# Reading a minibinder's interface, swap by swap

The starting design is a 69-residue minibinder that rests two helices against a helical patch on a DUF4268 domain-containing protein from Bacteroidota. Nothing here has been tested at the bench: every structure and every effect on binding is a model's prediction.

Target: MYSKNEASLLKKEFWTAFGTYMKPIPSASGQFINWVNYKTGIKHLYFRADVTKRQASVSVEIVHSDNEERATLFEKLSMVQSLFAATTSGEWFWQPEVYDENGQPISRIIIVKENLNIFNKADWPGIISFLKEQLTGLDAFWILVKDSFEV

Starting design: MKSKEEIRAMKIRAGAILERFKESDPDASLSQEDALFAVEYRRNISSGAARNFLRRYFKLVKKKRLAAE

The two are predicted to dock like this:
């Protein structure tokens, strides 16, 4: 069992290892990017990778205090859902409205792979493989469509 | 790097995809084959042409959703 400090250090070690693993992989744009801190270039639109003691996930999140603006951006993404499906794999869940830990509404598109534990280093190759596959697919989608989202 | 002939062929195919999509049912989406082509198109075609393709695609999706009501 890990102390709070040991758990924090292990999480940092994981994200450092993942970042190092992804560093030589270019975006679909041909440019090298920060895969751990993905920049969509669109305000309120975030790509997130996460891993816990139970699962790994990759998500698209829209975080906006104005619910109408959030729904409008989510609707615009839904208009290109077939392009999203073509560049990604697995079963993604399109959630028009979910609530964060503070009770604030967000919109989210998420894929989860269960039974992966960040505190079990034997799981790390499987976690890294999943995050790489899903982030590179999500990036290919974004490079295809992002010009239509920019003002 | 694609040749001029390959670029021209890709532009023709992109137009054909949009025409087929325009004629399809209101609730239809692009086939996986056509969506994968759109990814390849974006990678090989100028940003202006790629933006025009997606702009036309977005207009068609919006029209189809209104028709499906």
């Amino acid at each position: 069992m890990y102390s709070k400090n040991e758990a924090s250090l292990l999480k940092k070690e994981f994200w450092t290892a993942f970042g190092t693993y992804m560093k030589p992989i270019p975006s679909a744009s041909g440019q090298f990017i920060n895969w751990v801190n993905y920049k969509t270039g669109i305000k309120h639109l975030y790509f997130r990778a996460d891993v816990t003691k139970r699962q790994a996930s990759v998500s698209v999140e829209i975080v906006h205090s104005d619910n109408e603006e959030r729904a409008t951006l989510f609707e615009k993404l839904s208009m290109v859902q077939s392009l999203f499906a073509a560049t990604t794999s697995g079963e993604w869940f399109w959630q028009p409205e979910v609530y964060d830990e503070n009770g604030q509404p967000i919109s989210r598109i998420i894929i989860v792979k269960e039974n992966l534990n960040i505190f079990n280093k034997a799981d790390w190759p499987g976690i890294i493989s999943f995050l790489k596959e899903q982030l590179t697919g999500l990036d290919a989608f974004w490079i295809l469509v992002k010009d239509s989202f920019e003002v | 790097m694609k040749s001029k002939e390959e670029i021209r062929a890709m532009k023709i195919r992109a137009g054909a995809i949009l025409e087929r999509f325009k004629e399809s049912d209101p609730d239809a989406s692009l086939s996986q084959e056509d969506a994968l082509f759109a990814v390849e198109y974006r990678r090989n075609i100028s940003s202006g042409a790629a933006r025009n393709f997606l702009r036309r695609y977005f207009k068609l999706v919006k029209k189809k959703r209104l028709a499906a009501e």

From the binder's second helix, Ala35, Leu36 and Val39 meet the target's Ser82, Ala86 and Thr87, respectively. Arg42 lies against Leu144, hydrogen bonds to the Ile143 backbone and forms a salt bridge with Asp147.

On the third helix, Phe58 nestles among the target's Lys76, Met79, Val80, Ser148 and Phe149. Arg51 touches Asp147, Tyr57 touches Leu83, and Val61 touches Met79. Arg65 also reaches Met79, while pairing with Glu75 and hydrogen bonding to Ser78.

Throughout, residues numbered 75 and above are the target's, and lower numbers are the binder's. Each round edits the best design so far, called the working design.

## Round 1: Ala35 to Phe

The Ala35 to Phe variant will presumably bind more weakly than the starting design. Alanine's methyl group sits against the target's Ser82, but with phenylalanine the model cannot place the binder reliably. The helix probably lies too close to the target here to admit a ring.

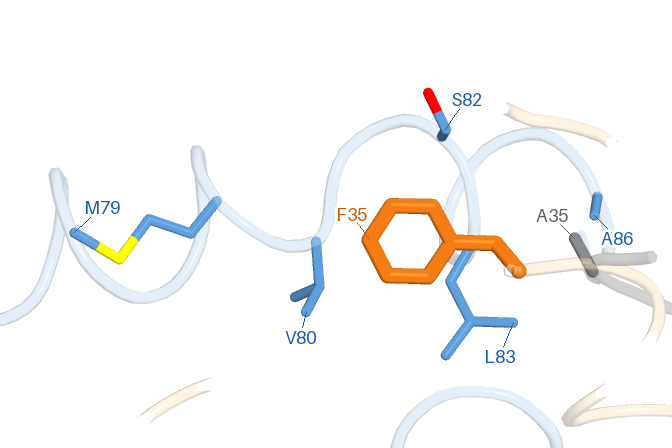
Ala35 to Phe, with the old side chain in gray, the new one in orange, and target residues including Ser82 and Leu83 in blue. Each close-up shows one of several predicted models, with close polar atoms joined by dashes; the discussion ignores those that don't recur across predictions.

## Round 2: Val61 to Lys

Val61 to Lys appears, in the model, to impair binding. Valine gives the target's Met79 a compact, greasy partner on the third helix, while the lysine variant has no dependable docking position. A long, charged side chain is likely a poor match for methionine.

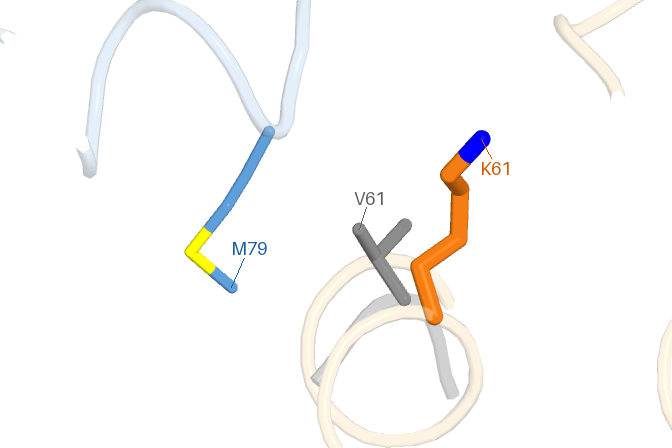
Val61 to Lys by the target's Met79, with the variant overlaid on the earlier design's pose.

## Round 3: Leu36 to Arg

Following Leu36 to Arg, the target is predicted to be bound about as well as before. Leucine leans on the target's Ala86, whereas arginine only grazes it. That contact may be worth little, with this position exposed enough to accept a charge. The starting design stays in place.

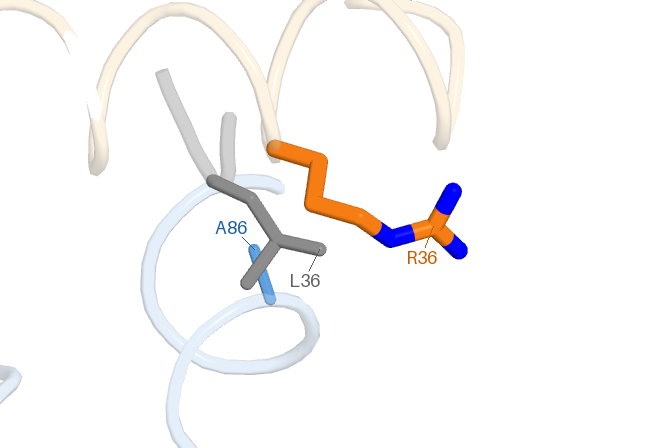
Leu36 to Arg beside the target's Ala86.

## Round 4: Leu54 to Met

The computed outcome of Leu54 to Met is a gain in binding. From the third helix, leucine only skims the target's Leu83, Leu144, Val145 and Ser148. Methionine makes firm contact with Leu144, perhaps because its flexible, unbranched chain reaches further into this largely hydrophobic patch.

Other binder contacts shift too. Leu30 now meets Leu83 and Ala38 meets Leu144, while Leu36 and Val39 ease away from Ala86 and Thr87. The Met54 variant becomes the working design.

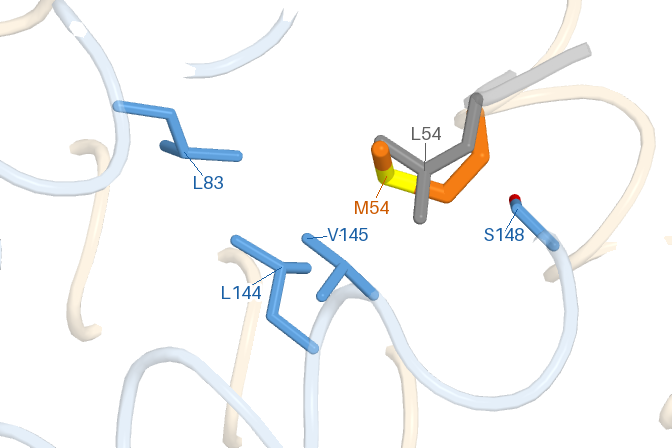
Leu54 to Met among the target's Leu83, Leu144, Val145 and Ser148.

## Round 5: Arg42 to Ile

The Arg42 to Ile variant is expected to bind far more weakly than the working design. Arginine reaches from the second helix to touch the target's Ile143 and form a salt bridge with Asp147. With isoleucine, which is shorter and uncharged, the binder's placement becomes uncertain. The lost reach, the lost charge or both could be responsible.

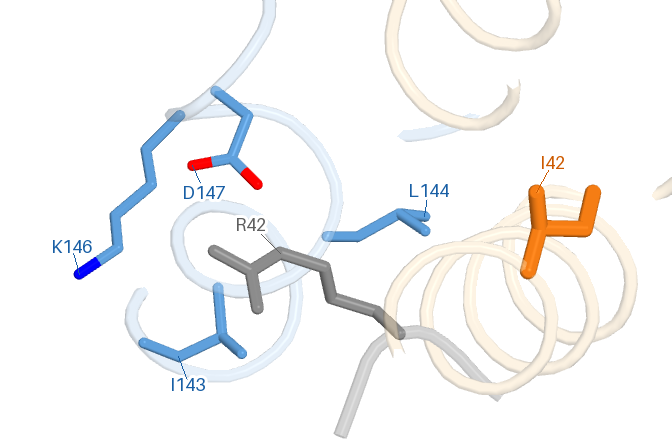
Arg42 to Ile near the target's Ile143, Leu144 and Asp147, with the variant overlaid on the earlier pose.

## Round 6: Ser29 to Leu

Ser29 to Leu appears to improve predicted binding greatly. In the loop before the second helix, serine touches the target's Ser82. Leucine instead lies against Met79 and Gln81, plausibly covering nonpolar surface that serine is too small to reach.

The binder's Leu30 gains a backbone hydrogen bond to Ser82, and Ala35 and Leu36 regain their contacts with Ser82 and Ala86. Meanwhile Ala38 loosens from Leu144, Tyr57 loses a hydrogen bond to Ser82, and Arg42 gives up its salt bridge with Asp147, which suggests that bridge is dispensable. Leu29 joins Met54 in the working design.

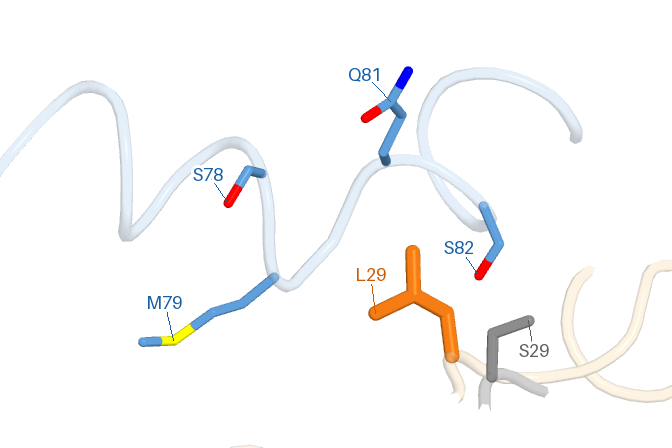
Ser29 to Leu near the target's Met79, Gln81 and Ser82, with the old binder overlaid on the new pose.

## Round 7: Val39 to Leu

After Val39 to Leu, the target is expected to be bound far worse than by the working design. Both side chains rest against the target's Thr87, so the contacts do not explain the drop. Leucine's extra length may be awkward where the second helix approaches the target.

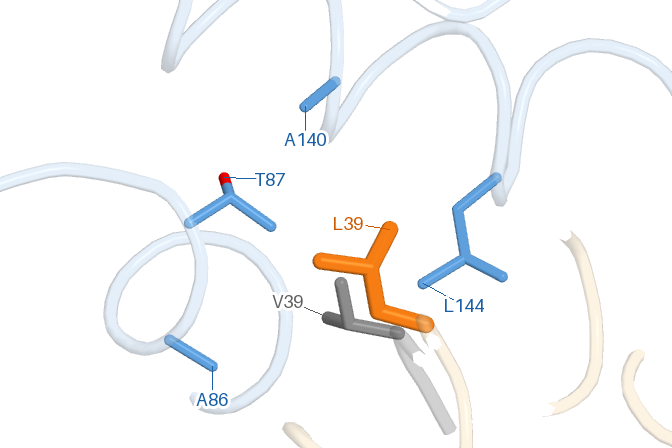
Val39 to Leu near the target's Ala86, Thr87, Ala140 and Leu144.

## Round 8: Ser31 to Thr

The modelled result of Ser31 to Thr is a loss of binding. Neither residue keeps up any contact with the target, so the interface offers no explanation. Threonine's added methyl group might disturb the shape of the loop that carries Leu29 and Leu30.

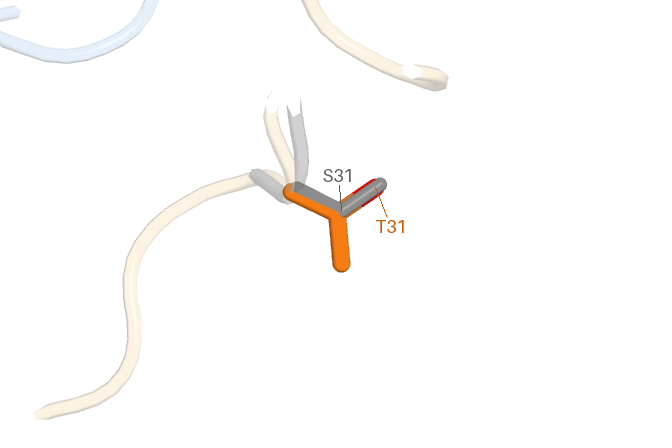
Ser31 to Thr, with no target residue close enough to be drawn.

## Round 9: Ala35 to Phe

The Ala35 to Phe variant, now built on Leu29 and Met54, will presumably bind much more weakly than the working design. Alanine here fits against both Ser82 and Leu83 on the target, and phenylalanine leaves the model unsure where the binder sits. Crowding is again the likely cause.

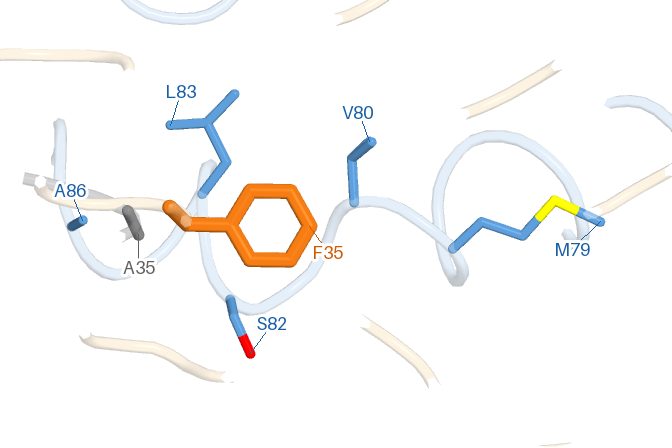
Ala35 to Phe near the target's Ser82, Leu83 and Ala86.

## Round 10: Leu36 to Ile

Leu36 to Ile appears to reduce binding in the prediction. Leucine's contact with the target's Ala86 fades to a light brush. Arginine loosened the same contact without a penalty in round 3, so that alone is an unconvincing reason. Isoleucine branches next to the backbone and may suit this helix less well than either.

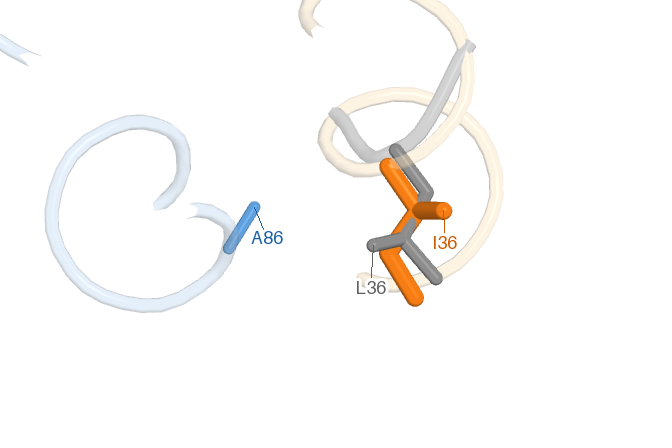
Leu36 to Ile beside the target's Ala86.

## Round 11: Leu36 to Asn and Met54 to Ser

Following Leu36 to Asn and Met54 to Ser, the target is predicted to be bound far worse. Leu36 had covered the target's Ala86, and Met54 both Leu83 and Leu144. With smaller, polar residues at both positions, no reliable complex emerges. Stripping hydrophobic contact is a plausible cause, though the two effects cannot be separated.

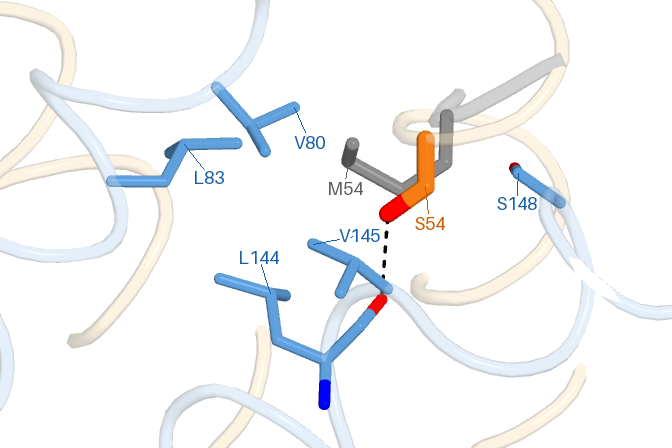
Met54 to Ser, one of the two swaps, near the target's Leu83, Leu144 and Val145.

## Round 12: Ala35 to Phe and Leu36 to Ala

The computed outcome of Ala35 to Phe with Leu36 to Ala is a large loss of binding. The original pair touches the target's Ser82, Leu83 and Ala86, while the new pair leaves the binder's position in doubt. Phe35 alone did similar damage in round 9, and shrinking its neighbor does not seem to make room.

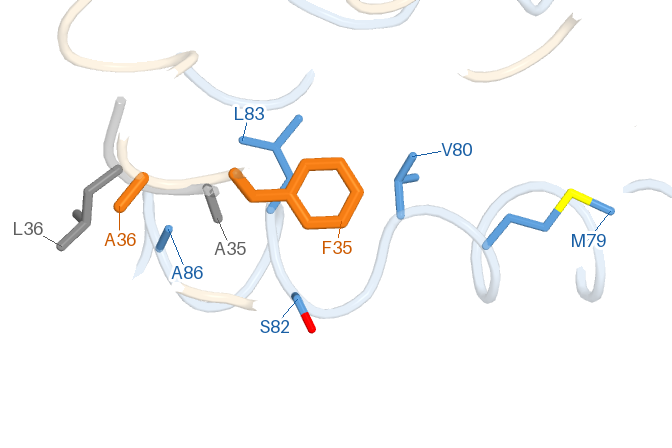
Ala35 to Phe and Leu36 to Ala near the target's Ser82, Leu83 and Ala86.

## Round 13: Leu29 to Phe and Phe58 to Gly

The variant with Leu29 to Phe and Phe58 to Gly is expected to bind far more weakly. Leu29 had lain against the target's Met79 and Gln81, and Phe58 in the pocket running from Lys76 to Phe149. The model now finds no convincing arrangement. Glycine would empty that pocket and could loosen the helix, but the bulkier ring at 29 may also contribute.

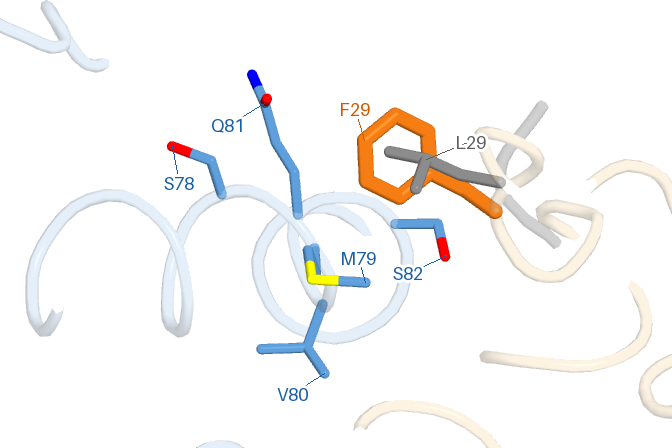
Leu29 to Phe, one of the two swaps, near the target's Met79, Gln81 and Ser82.

## Round 14: Ala38 to His and Phe58 to Ser

Ala38 to His with Phe58 to Ser appears to impair modelled binding severely. Ala38 had sat just within reach of the target's Leu83 and Leu144, and Phe58 had filled its pocket. The variant has no trustworthy placement. Histidine may crowd the second helix, and serine cannot replace an aromatic ring, but neither swap is tested alone.

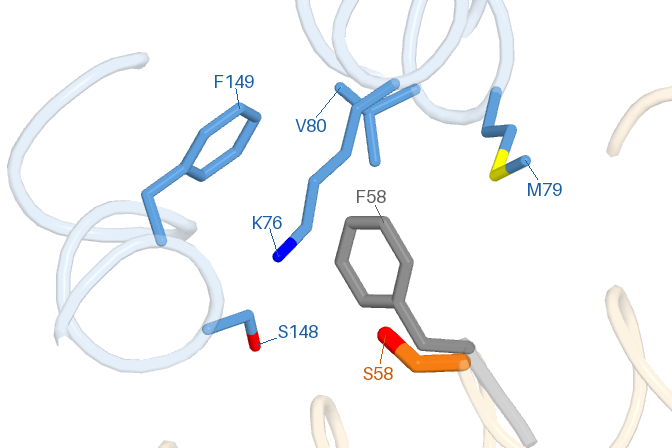
Phe58 to Ser among the target's Lys76, Met79, Val80, Ser148 and Phe149, with the variant overlaid on the earlier pose.

## Round 15: Leu36 to Arg and Lys62 to Tyr

With Leu36 to Arg and Lys62 to Tyr, the target is predicted to be bound better than by the working design. Arg36 keeps only a trace of leucine's contact with the target's Ala86. On the third helix, Lys62 had no lasting partner, whereas Tyr62 lies against Met79, and the binder's Arg65 regains contact there too.

Aromatic rings pair well with methionine, and Arg36 was neutral in round 3, so tyrosine is the likelier contributor. That test used an earlier design, however, so the credit remains uncertain. Both swaps enter the working design.

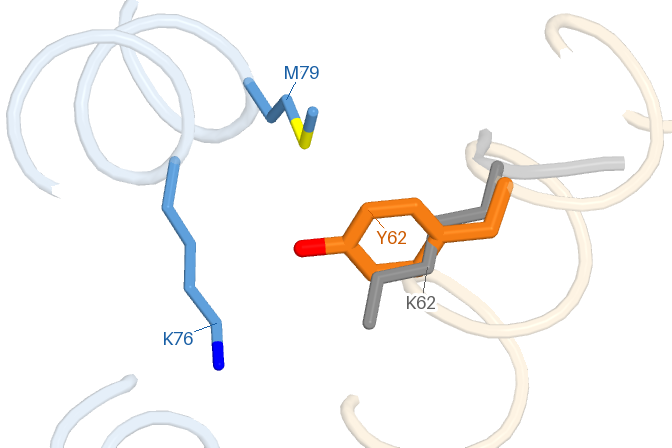
Lys62 to Tyr, one of the two swaps, beside the target's Lys76 and Met79.

## Round 16: Ala35 to Phe

The expected result of Ala35 to Phe, this time next to Arg36, is a steep loss of binding. Alanine's fit against the target's Ser82 and Leu83 again gives way to an uncertain complex. The apparent lack of space persists with a different neighbor.

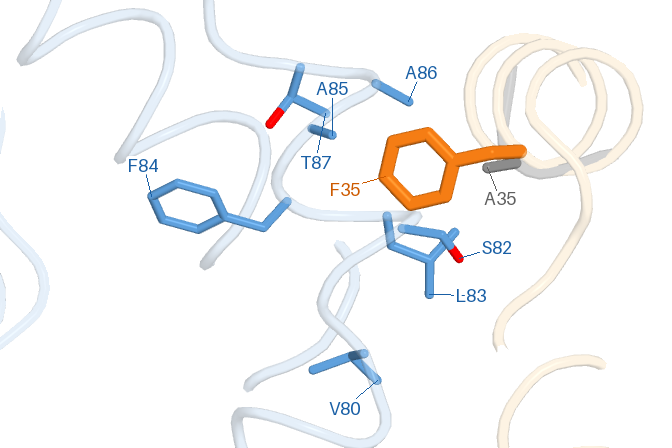
Ala35 to Phe near the target's Ser82, Leu83 and Ala86, with the variant overlaid on the earlier pose.

## Round 17: Leu30 to Lys

The Leu30 to Lys variant will presumably bind far more weakly. This loop leucine covers the target's Leu83 while its backbone hydrogen bonds to Ser82. With lysine, the model cannot settle on a position for the binder. Lysine could make the same backbone bond, so the trouble probably comes from putting a charge into a hydrophobic contact.

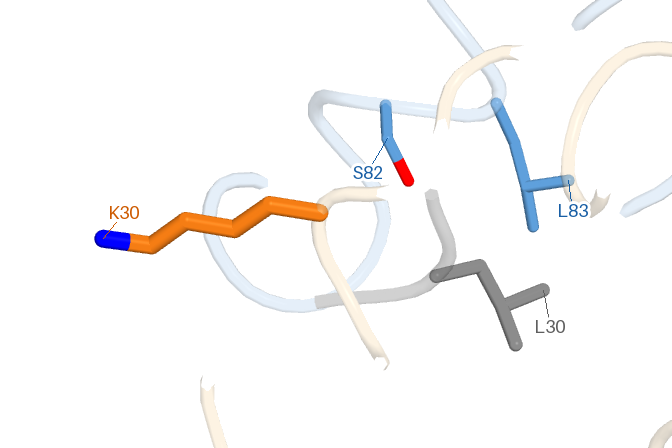
Leu30 to Lys by the target's Ser82 and Leu83, with the variant overlaid on the earlier pose.

## Round 18: Ala35 to Phe and Val39 to Leu

Ala35 to Phe with Val39 to Leu appears to cut predicted binding sharply. The original residues fit along the target's Ser82, Leu83 and Thr87, while the enlarged pair yields no dependable docking. Each swap was unfavorable alone, consistent with limited room along this face of the second helix.

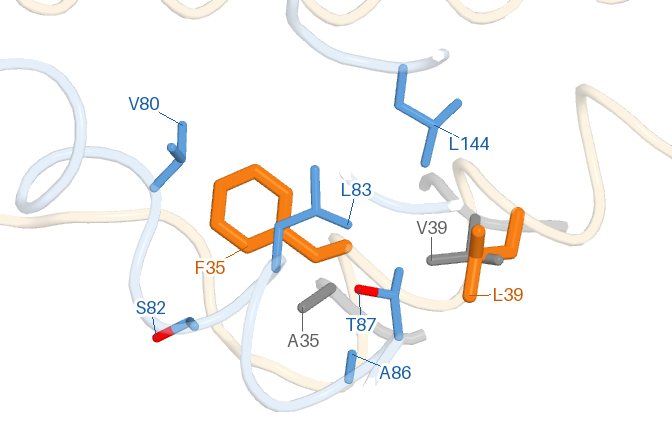
Ala35 to Phe and Val39 to Leu near the target's Ser82, Leu83, Ala86 and Thr87.

## The final design

The best design overall comes from round 15 and carries Ser29 to Leu, Leu36 to Arg, Leu54 to Met and Lys62 to Tyr. It is predicted to bind far better than the start, and the model is confident about its interface.

Final design: MKSKEEIRAMKIRAGAILERFKESDPDALLSQEDARFAVEYRRNISSGAARNFMRRYFKLVYKKRLAAE

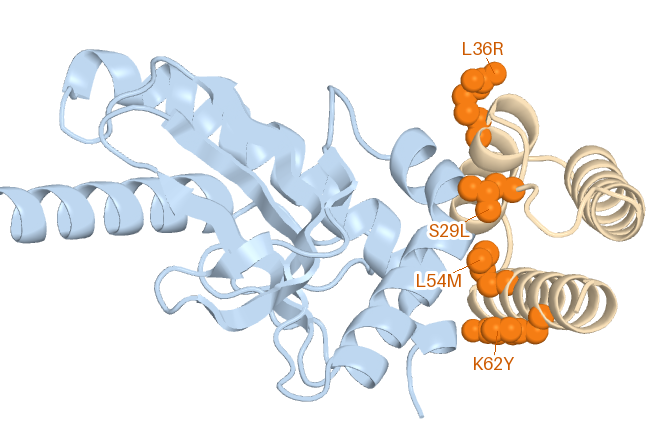
The final complex, with the target in pale blue, the binder in pale orange, and side chains that differ from the start as orange spheres.

## What this target wants

The predictions favor hydrophobic cover for the target's Met79, Leu83 and Leu144. Binder residues Leu29, Val61 and Tyr62 gather around Met79, Leu30 covers Leu83 while its backbone bonds to Ser82, and flexible Met54 spans Leu83 and Leu144. Phe58 fills the neighboring pocket, and an aromatic ring looks worth keeping there, although it was only replaced alongside other swaps.

On the second helix, the predictions favor small residues: alanine at 35 and valine at 39. Position 36 accepts leucine or arginine. Long, positive side chains suit the rim, where Arg51 pairs with the target's Asp147, Arg65 pairs with Glu75, and Arg42 lies along Leu144.

The changes to avoid, by these predictions, are extra bulk at 35 or 39, lysine at the hydrophobic positions 30 and 61, isoleucine at 36 or 42, and threonine at 31, even though that position lies off the interface.